Researcher: This site on the universal stress protein UspA-like protein from Slackia heliotrinireducens mixes aromatic rings, glycine-rich loops and acidic side chains. How does a small helical binder cover the oily parts while satisfying the polar ones?

The target sequence: MKYKNLLVPFDGSEHAVNALEAAIDLADGVEGVTVHVLRVAEAAGAESGLSDYDGFEVYLNRRVNAAKEAMLAELAQANISTDGLVVAVEPSYSPTEGIICYAEDHNVDLIVMGRRGVGALRGMLGSVSYGILHNVDIPVMTVK

The starting binder: SFEGFSKEELEEIEEILEEAMSEGFKEYVELVEEEEENGNDPEIEAQIAIVLRMLADIYHALRKVRRLL

This is the structural model for those sequences.
Amino acid sequence: MKYKNLLVPFDGSEHAVNALEAAIDLADGVEGVTVHVLRVAEAAGAESGLSDYDGFEVYLNRRVNAAKEAMLAELAQANISTDGLVVAVEPSYSPTEGIICYAEDHNVDLIVMGRRGVGALRGMLGSVSYGILHNVDIPVMTVK
Amino acid sequence: SFEGFSKEELEEIEEILEEAMSEGFKEYVELVEEEEENGNDPEIEAQIAIVLRMLADIYHALRKVRRLL
Repeated sequence: MKYKNLLVPFDGSEHAVNALEAAIDLADGVEGVTVHVLRVAEAAGAESGLSDYDGFEVYLNRRVNAAKEAMLAELAQANISTDGLVVAVEPSYSPTEGIICYAEDHNVDLIVMGRRGVGALRGMLGSVSYGILHNVDIPVMTVK
Repeated sequence: SFEGFSKEELEEIEEILEEAMSEGFKEYVELVEEEEENGNDPEIEAQIAIVLRMLADIYHALRKVRRLL
């Protein structure tokens, strides 16, 4: 396989689990391949207790750590070992922007993602999948 | 975008971004507290969204600058 840095956006959905399993299978037995599983932690609206944080970075680190703990629990629920995976959280104002930023920062050369989100109509791409296909110059593999 | 700057210039940019992030976070906190007191107000919610986008942009710029230092 010619790809070395695979990125799997992960929102906890069944489609995201299928995409991650496909990426793990692609990397299995191939030397020098890294699989990144990425959760984008979107900025939320109002939250209570914000004045208790000593700055935006402290607040953001708490959100990132909480999102990472949730993702690890979801992976465990799906019986997916994180051995050999790069488990990452990217804070961003949108999932598409977060994926693009992470991909650039980590020299991602293949994105493996679910073709549809929850509630998507037959034959339709999810909004994040559509945004990625229109905004990146690297190969994108969609998994049903 | 930051790769053409000297180390001294990058340190100055870092300080500017850190100060902007501190001020933006104070504004974010004030807006959230105002909404808690007054209930959901679409105008306040729009202001929160603007400040959060600005804070996220500053954070990503800081990461890029710090990577070069």

Modeller: Every structure and effect described here is a computational prediction, not a measurement. Each mutant is compared with the parent sequence, initially this binder.

Researcher: What do V32N and Y59H do together?

Modeller: The mutant ranks worse, with no reliable pose. Binder Val32, on helix 1, lies against target Ala46 and Leu50; binder Tyr59, on helix 2, against target Leu60 and Pro91. Either more polar replacement could suit these hydrophobic surfaces poorly.

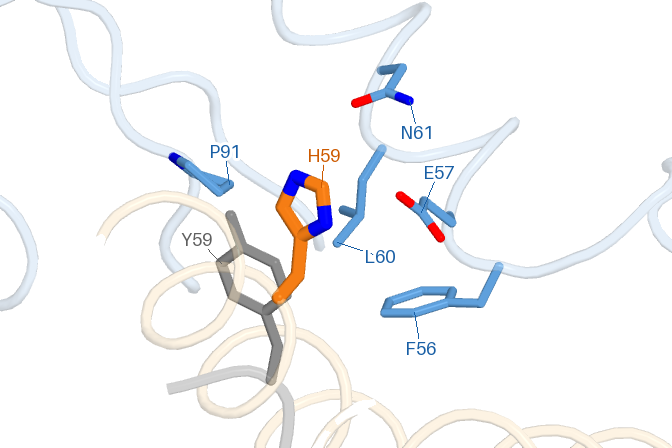
Y59H near target Leu60 and Pro91, with the old side chain gray, the new orange and target residues blue. Here and below, any dashes link polar atoms that lie close in one sampled model; some don't hold up in repeat predictions, and the text doesn't count them.

Researcher: And F25M with R66K?

Modeller: The modelled interaction gets weaker. Binder Phe25 normally nestles among target Tyr53, Gly55, Phe56 and Tyr59, while binder Arg66 pairs with target Glu57. Methionine lacks the ring and lysine has less reach, but the mutant's placement is too uncertain to separate these effects.

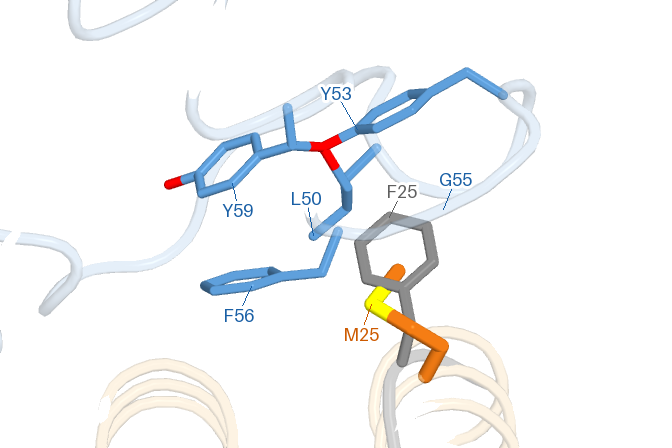
F25M beside target Tyr53, Phe56 and Tyr59.

Researcher: What about M21E?

Modeller: It ranks far worse and has no dependable pose. Binder Met21 rests on target Phe56 and Glu57, so glutamate probably brings charge against a ring and a fellow acid.

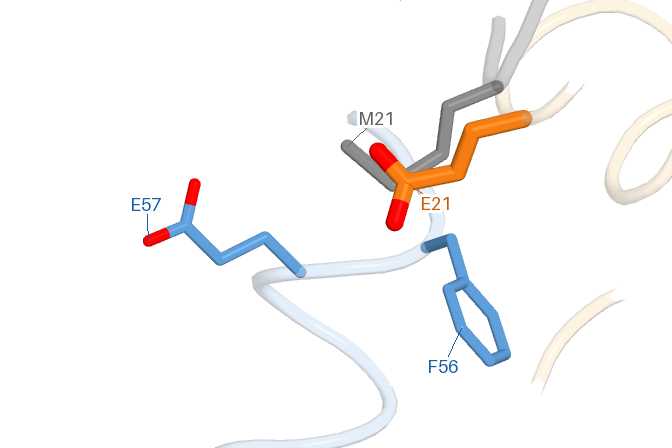
M21E with target Phe56 and Glu57.

Researcher: How do E33P and R67Q fare?

Modeller: The modelled interface deteriorates, leaving the pose uncertain. Binder Glu33 only grazes target Ser51, but proline could disrupt helix 1. Glutamine cannot reproduce binder Arg67's salt bridge to target Asp105.

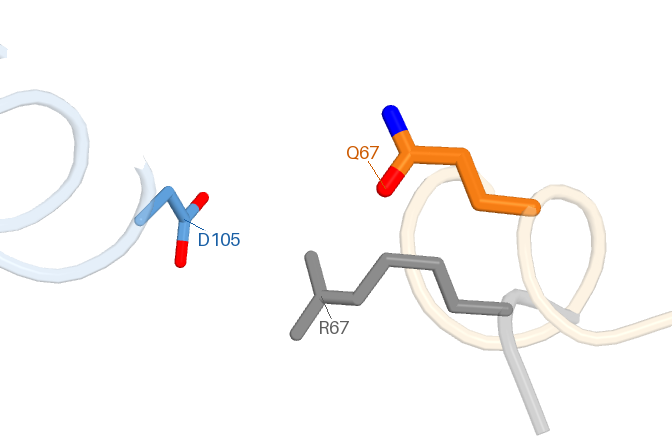
R67Q near target Asp105.

Researcher: What happens with M21Q?

Modeller: This ranks worse, without a trustworthy pose. Glutamine is neutral, so charge is unlikely to be the whole problem here; this parent seems to prefer nonpolar methionine against target Phe56.

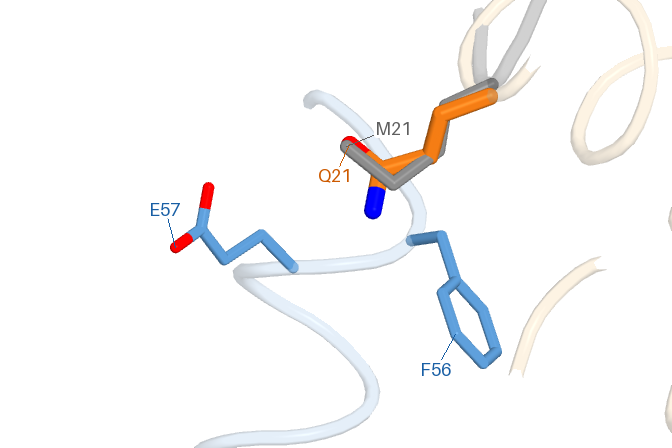
M21Q beside target Phe56 and Glu57.

Researcher: And F25S?

Modeller: The modelled interaction weakens. No clear arrangement emerges, but serine is presumably too small to fill the ring's place among the target's aromatics.

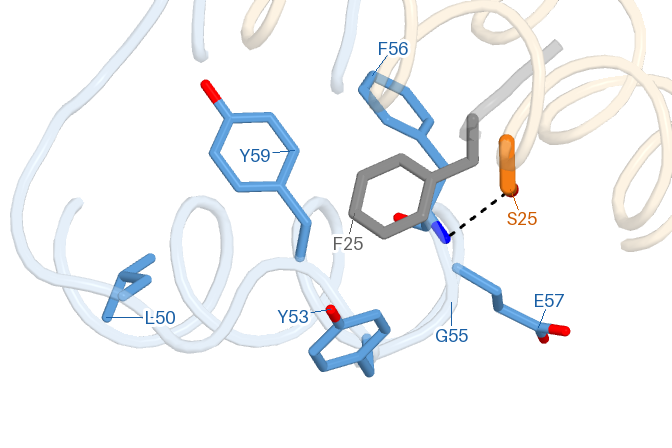
F25S with target Tyr53, Phe56 and Tyr59.

Researcher: What of E36P with L55K?

Modeller: The pair ranks worse, and its placement is unresolved. Binder Glu36 merely brushes target Glu47 and Ser48, though proline may distort its helix. Replacing binder Leu55 could also put a charge against target Phe56.

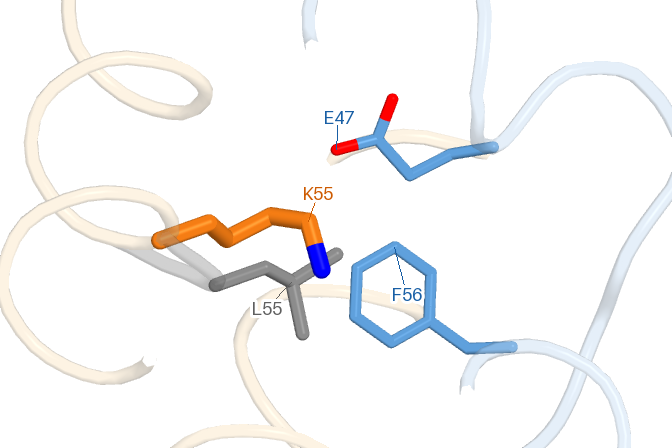
L55K near target Glu47 and Phe56.

Researcher: How about V32F and H60N?

Modeller: The modelled interface deteriorates, with no convincing pose. Phenylalanine might crowd target Ala46 and Leu50, or the shorter asparagine might miss binder His60's hydrogen bond to the backbone of target Pro91.

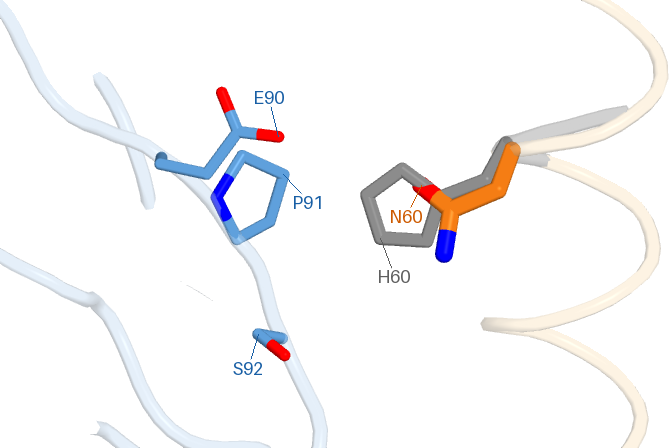
H60N laid onto the parent's pose, near target Glu90, Pro91 and Ser92.

Researcher: What do F25P and E35W give?

Modeller: A mutant that ranks worse and cannot be placed reliably. Proline removes the aromatic ring and may kink helix 1. Binder Glu35 hardly reaches target Ala46, and tryptophan's effect there is unknown.

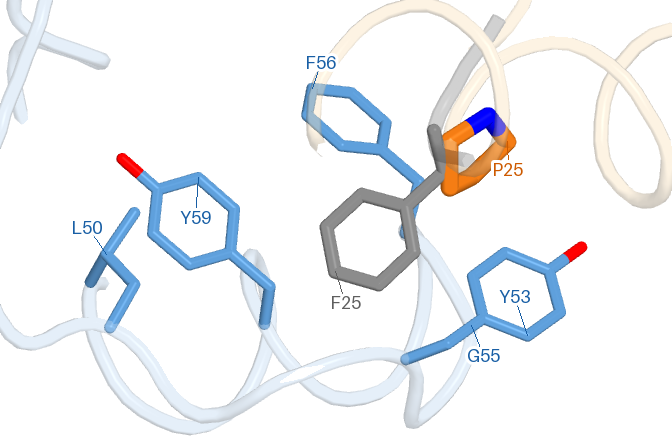
F25P among target Tyr53, Phe56 and Tyr59.

Researcher: And M21E with A49N?

Modeller: The modelled interaction gets stronger, and this becomes the parent sequence. Binder Ala49 had no stable contact, whereas Asn49 hydrogen-bonds to the backbone of target Gly45. Binder Tyr28 shifts its hydrogen bond from that glycine to target Glu47's backbone, and binder Glu21 still leans on target Phe56. Since M21E alone ranks far worse, A49N appears responsible, perhaps by securing the loop.

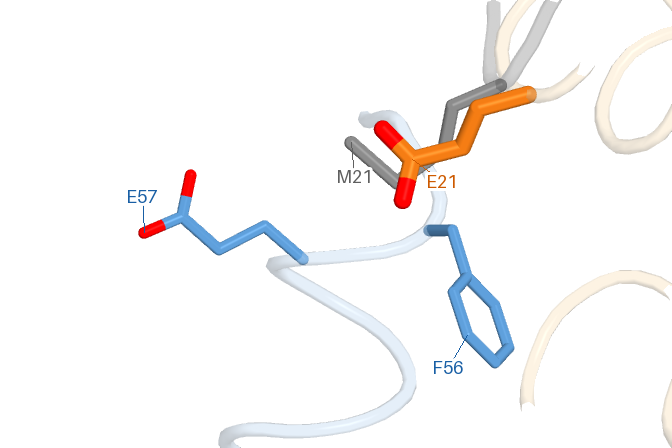
M21E next to target Phe56 and Glu57.

Researcher: What comes of Y28F with E35L?

Modeller: The modelled interface deteriorates sharply. Binder Phe28 touches target Leu50 and Tyr59 but has no hydroxyl to bond with Glu47's backbone, and binder Asn49 loses its bond too. Binder Leu35 still only skims target Ala46. Lost loop bonds are a plausible cause, though neither edit is isolated.

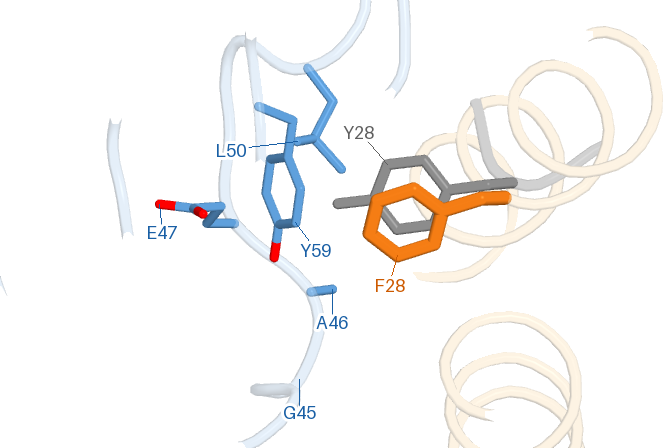
Y28F with target Glu47, Leu50 and Tyr59.

Researcher: What does A56F do?

Modeller: It ranks better and is carried forward. The binder's small Ala56, on helix 2, scarcely reached its neighbours. The new ring contacts target Ala43, Phe56, Leu60, Pro91, Ser92 and Tyr93, apparently filling a largely hydrophobic gap. Binder Tyr28 returns to target Gly45, while binder Glu21 now sits near the like-charged target Glu57.

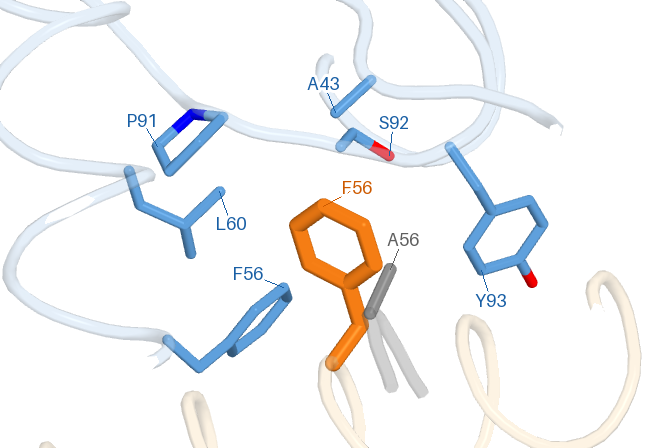
A56F among target Ala43, Phe56, Leu60, Pro91, Ser92 and Tyr93.

Researcher: And F25Y with L55M?

Modeller: The modelled interaction becomes much weaker. Binder Tyr25 keeps target Gly55 and Phe56 but loses Tyr53 and Tyr59, while binder Met55 touches target Phe56 as leucine did. The added hydroxyl may fit badly, though methionine could contribute.

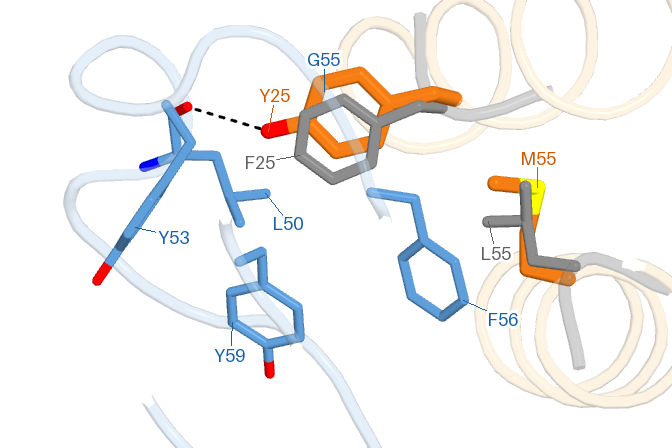
F25Y and L55M, with target Tyr53, Phe56 and Tyr59.

Researcher: How does F25T compare?

Modeller: It ranks far worse. Threonine retains only a glancing contact with target Phe56, and binder Val32 leaves target Leu50. Binder His60 gains hydrogen bonds to target Glu90 and Pro91, which apparently cannot replace the ring's packing.

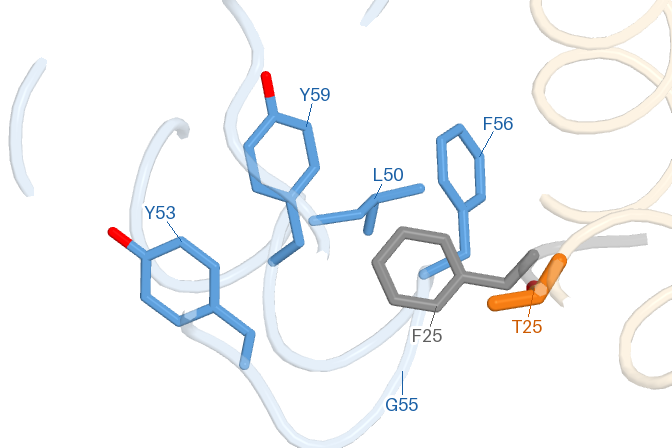
F25T near target Leu50, Tyr53, Phe56 and Tyr59.

Researcher: What about Y59E?

Modeller: The modelled interface deteriorates. Binder Glu59 keeps target Leu60 but loses Pro91 and lies close to Glu57. Reduced packing and charge repulsion probably outweigh a new hydrogen bond from binder Arg53 to target Tyr93.

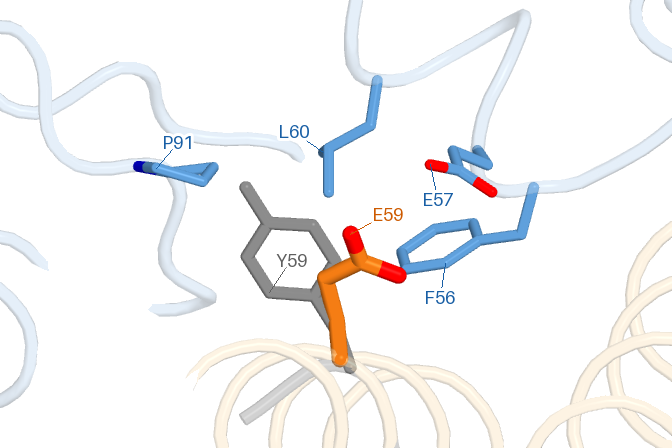
Y59E with target Glu57, Leu60 and Pro91.

Researcher: And Y28W with E30S?

Modeller: The modelled interface improves, giving a new parent sequence. Binder Trp28 preserves tyrosine's hydrogen bond to target Gly45's backbone and its contact with Leu50, and also reaches target Phe56 and Tyr59. Binder position 30 has no lasting contact either way, so the larger ring is the likelier cause, though it is not tested alone.

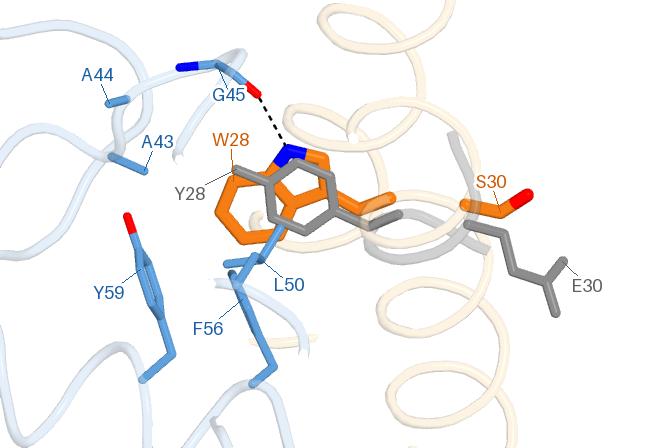
Y28W beside target Gly45, Leu50, Phe56 and Tyr59.

Researcher: What happens with F25N?

Modeller: The modelled interaction gets far weaker. Asparagine touches target Gly55 and hydrogen-bonds to Phe56's backbone, but gives up Leu50, Tyr53 and Tyr59. Binder Trp28 also loses its hydrogen bond, suggesting that the ring at position 25 supports its neighbours.

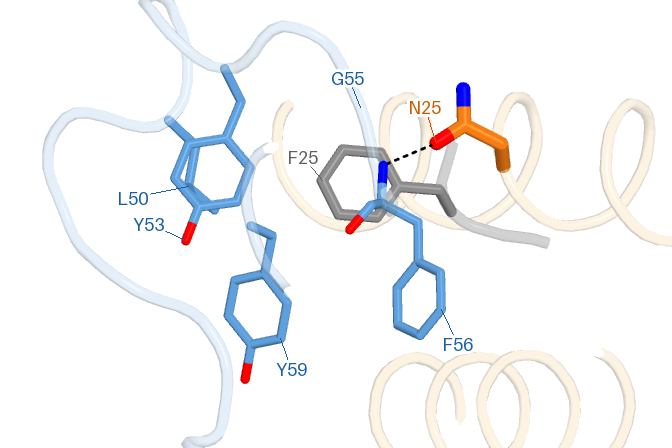
F25N with target Leu50, Tyr53, Gly55, Phe56 and Tyr59.

Researcher: How do E21H and F25V fare?

Modeller: They rank far worse, and the pose moves. Binder His21 keeps target Phe56 without the acid beside Glu57, but binder Val25 only brushes target Gly55 and Phe56. Binder Trp28, Val29 and Val32 lose contacts too. This resembles other losses of Phe25, so histidine's own effect stays unknown.

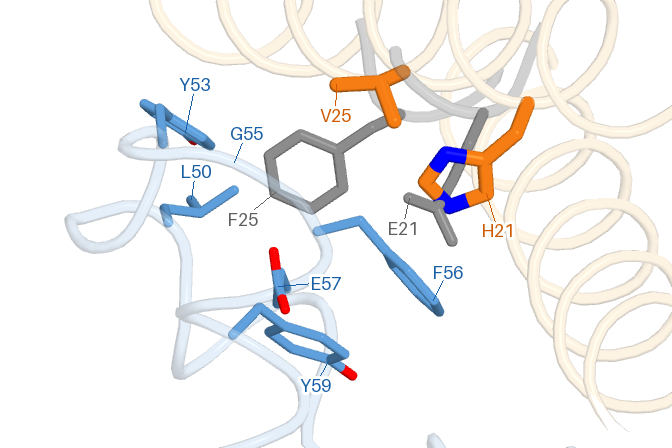
F25V and E21H near target Gly55, Phe56 and Glu57.

Researcher: Which design is best overall?

Modeller: The one carrying M21E, Y28W, E30S, A49N and A56F. It ranks far better than the start, with a confidently predicted interface.

Its sequence: SFEGFSKEELEEIEEILEEAESEGFKEWVSLVEEEEENGNDPEIEAQINIVLRMLFDIYHALRKVRRLL

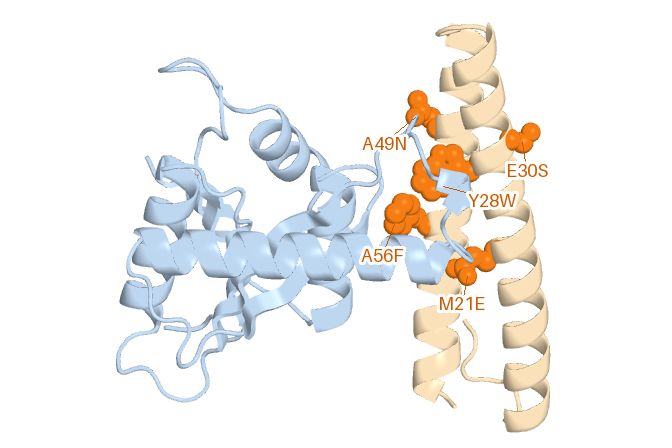
The final complex, target pale blue and binder pale orange, with changed side chains as orange spheres.

Researcher: What does this target want from a binder?

Modeller: The predictions favor aromatic packing around the target's Phe56. On binder helix 1, that means phenylalanine at 25, where every replacement ranks lower, and a ring that can donate a hydrogen bond at 28, probably tryptophan. Valines at 29 and 32 cover target Leu50 and Ala46. On helix 2, they favor phenylalanine at 56 and tyrosine at 59, beside Leu55.

At the edge, binder Arg63 pairs with target Glu90 and Asp105, Arg66 with Glu57, and Arg67 with Asp105, though none is tested alone. Binder Asn49 appears helpful, but its hydrogen bond is not evident in the final model, and Glu21 seems tolerated rather than useful.

The predictions argue against small or polar residues at binder position 25, acids facing target Glu57 and, less certainly, prolines in helix 1.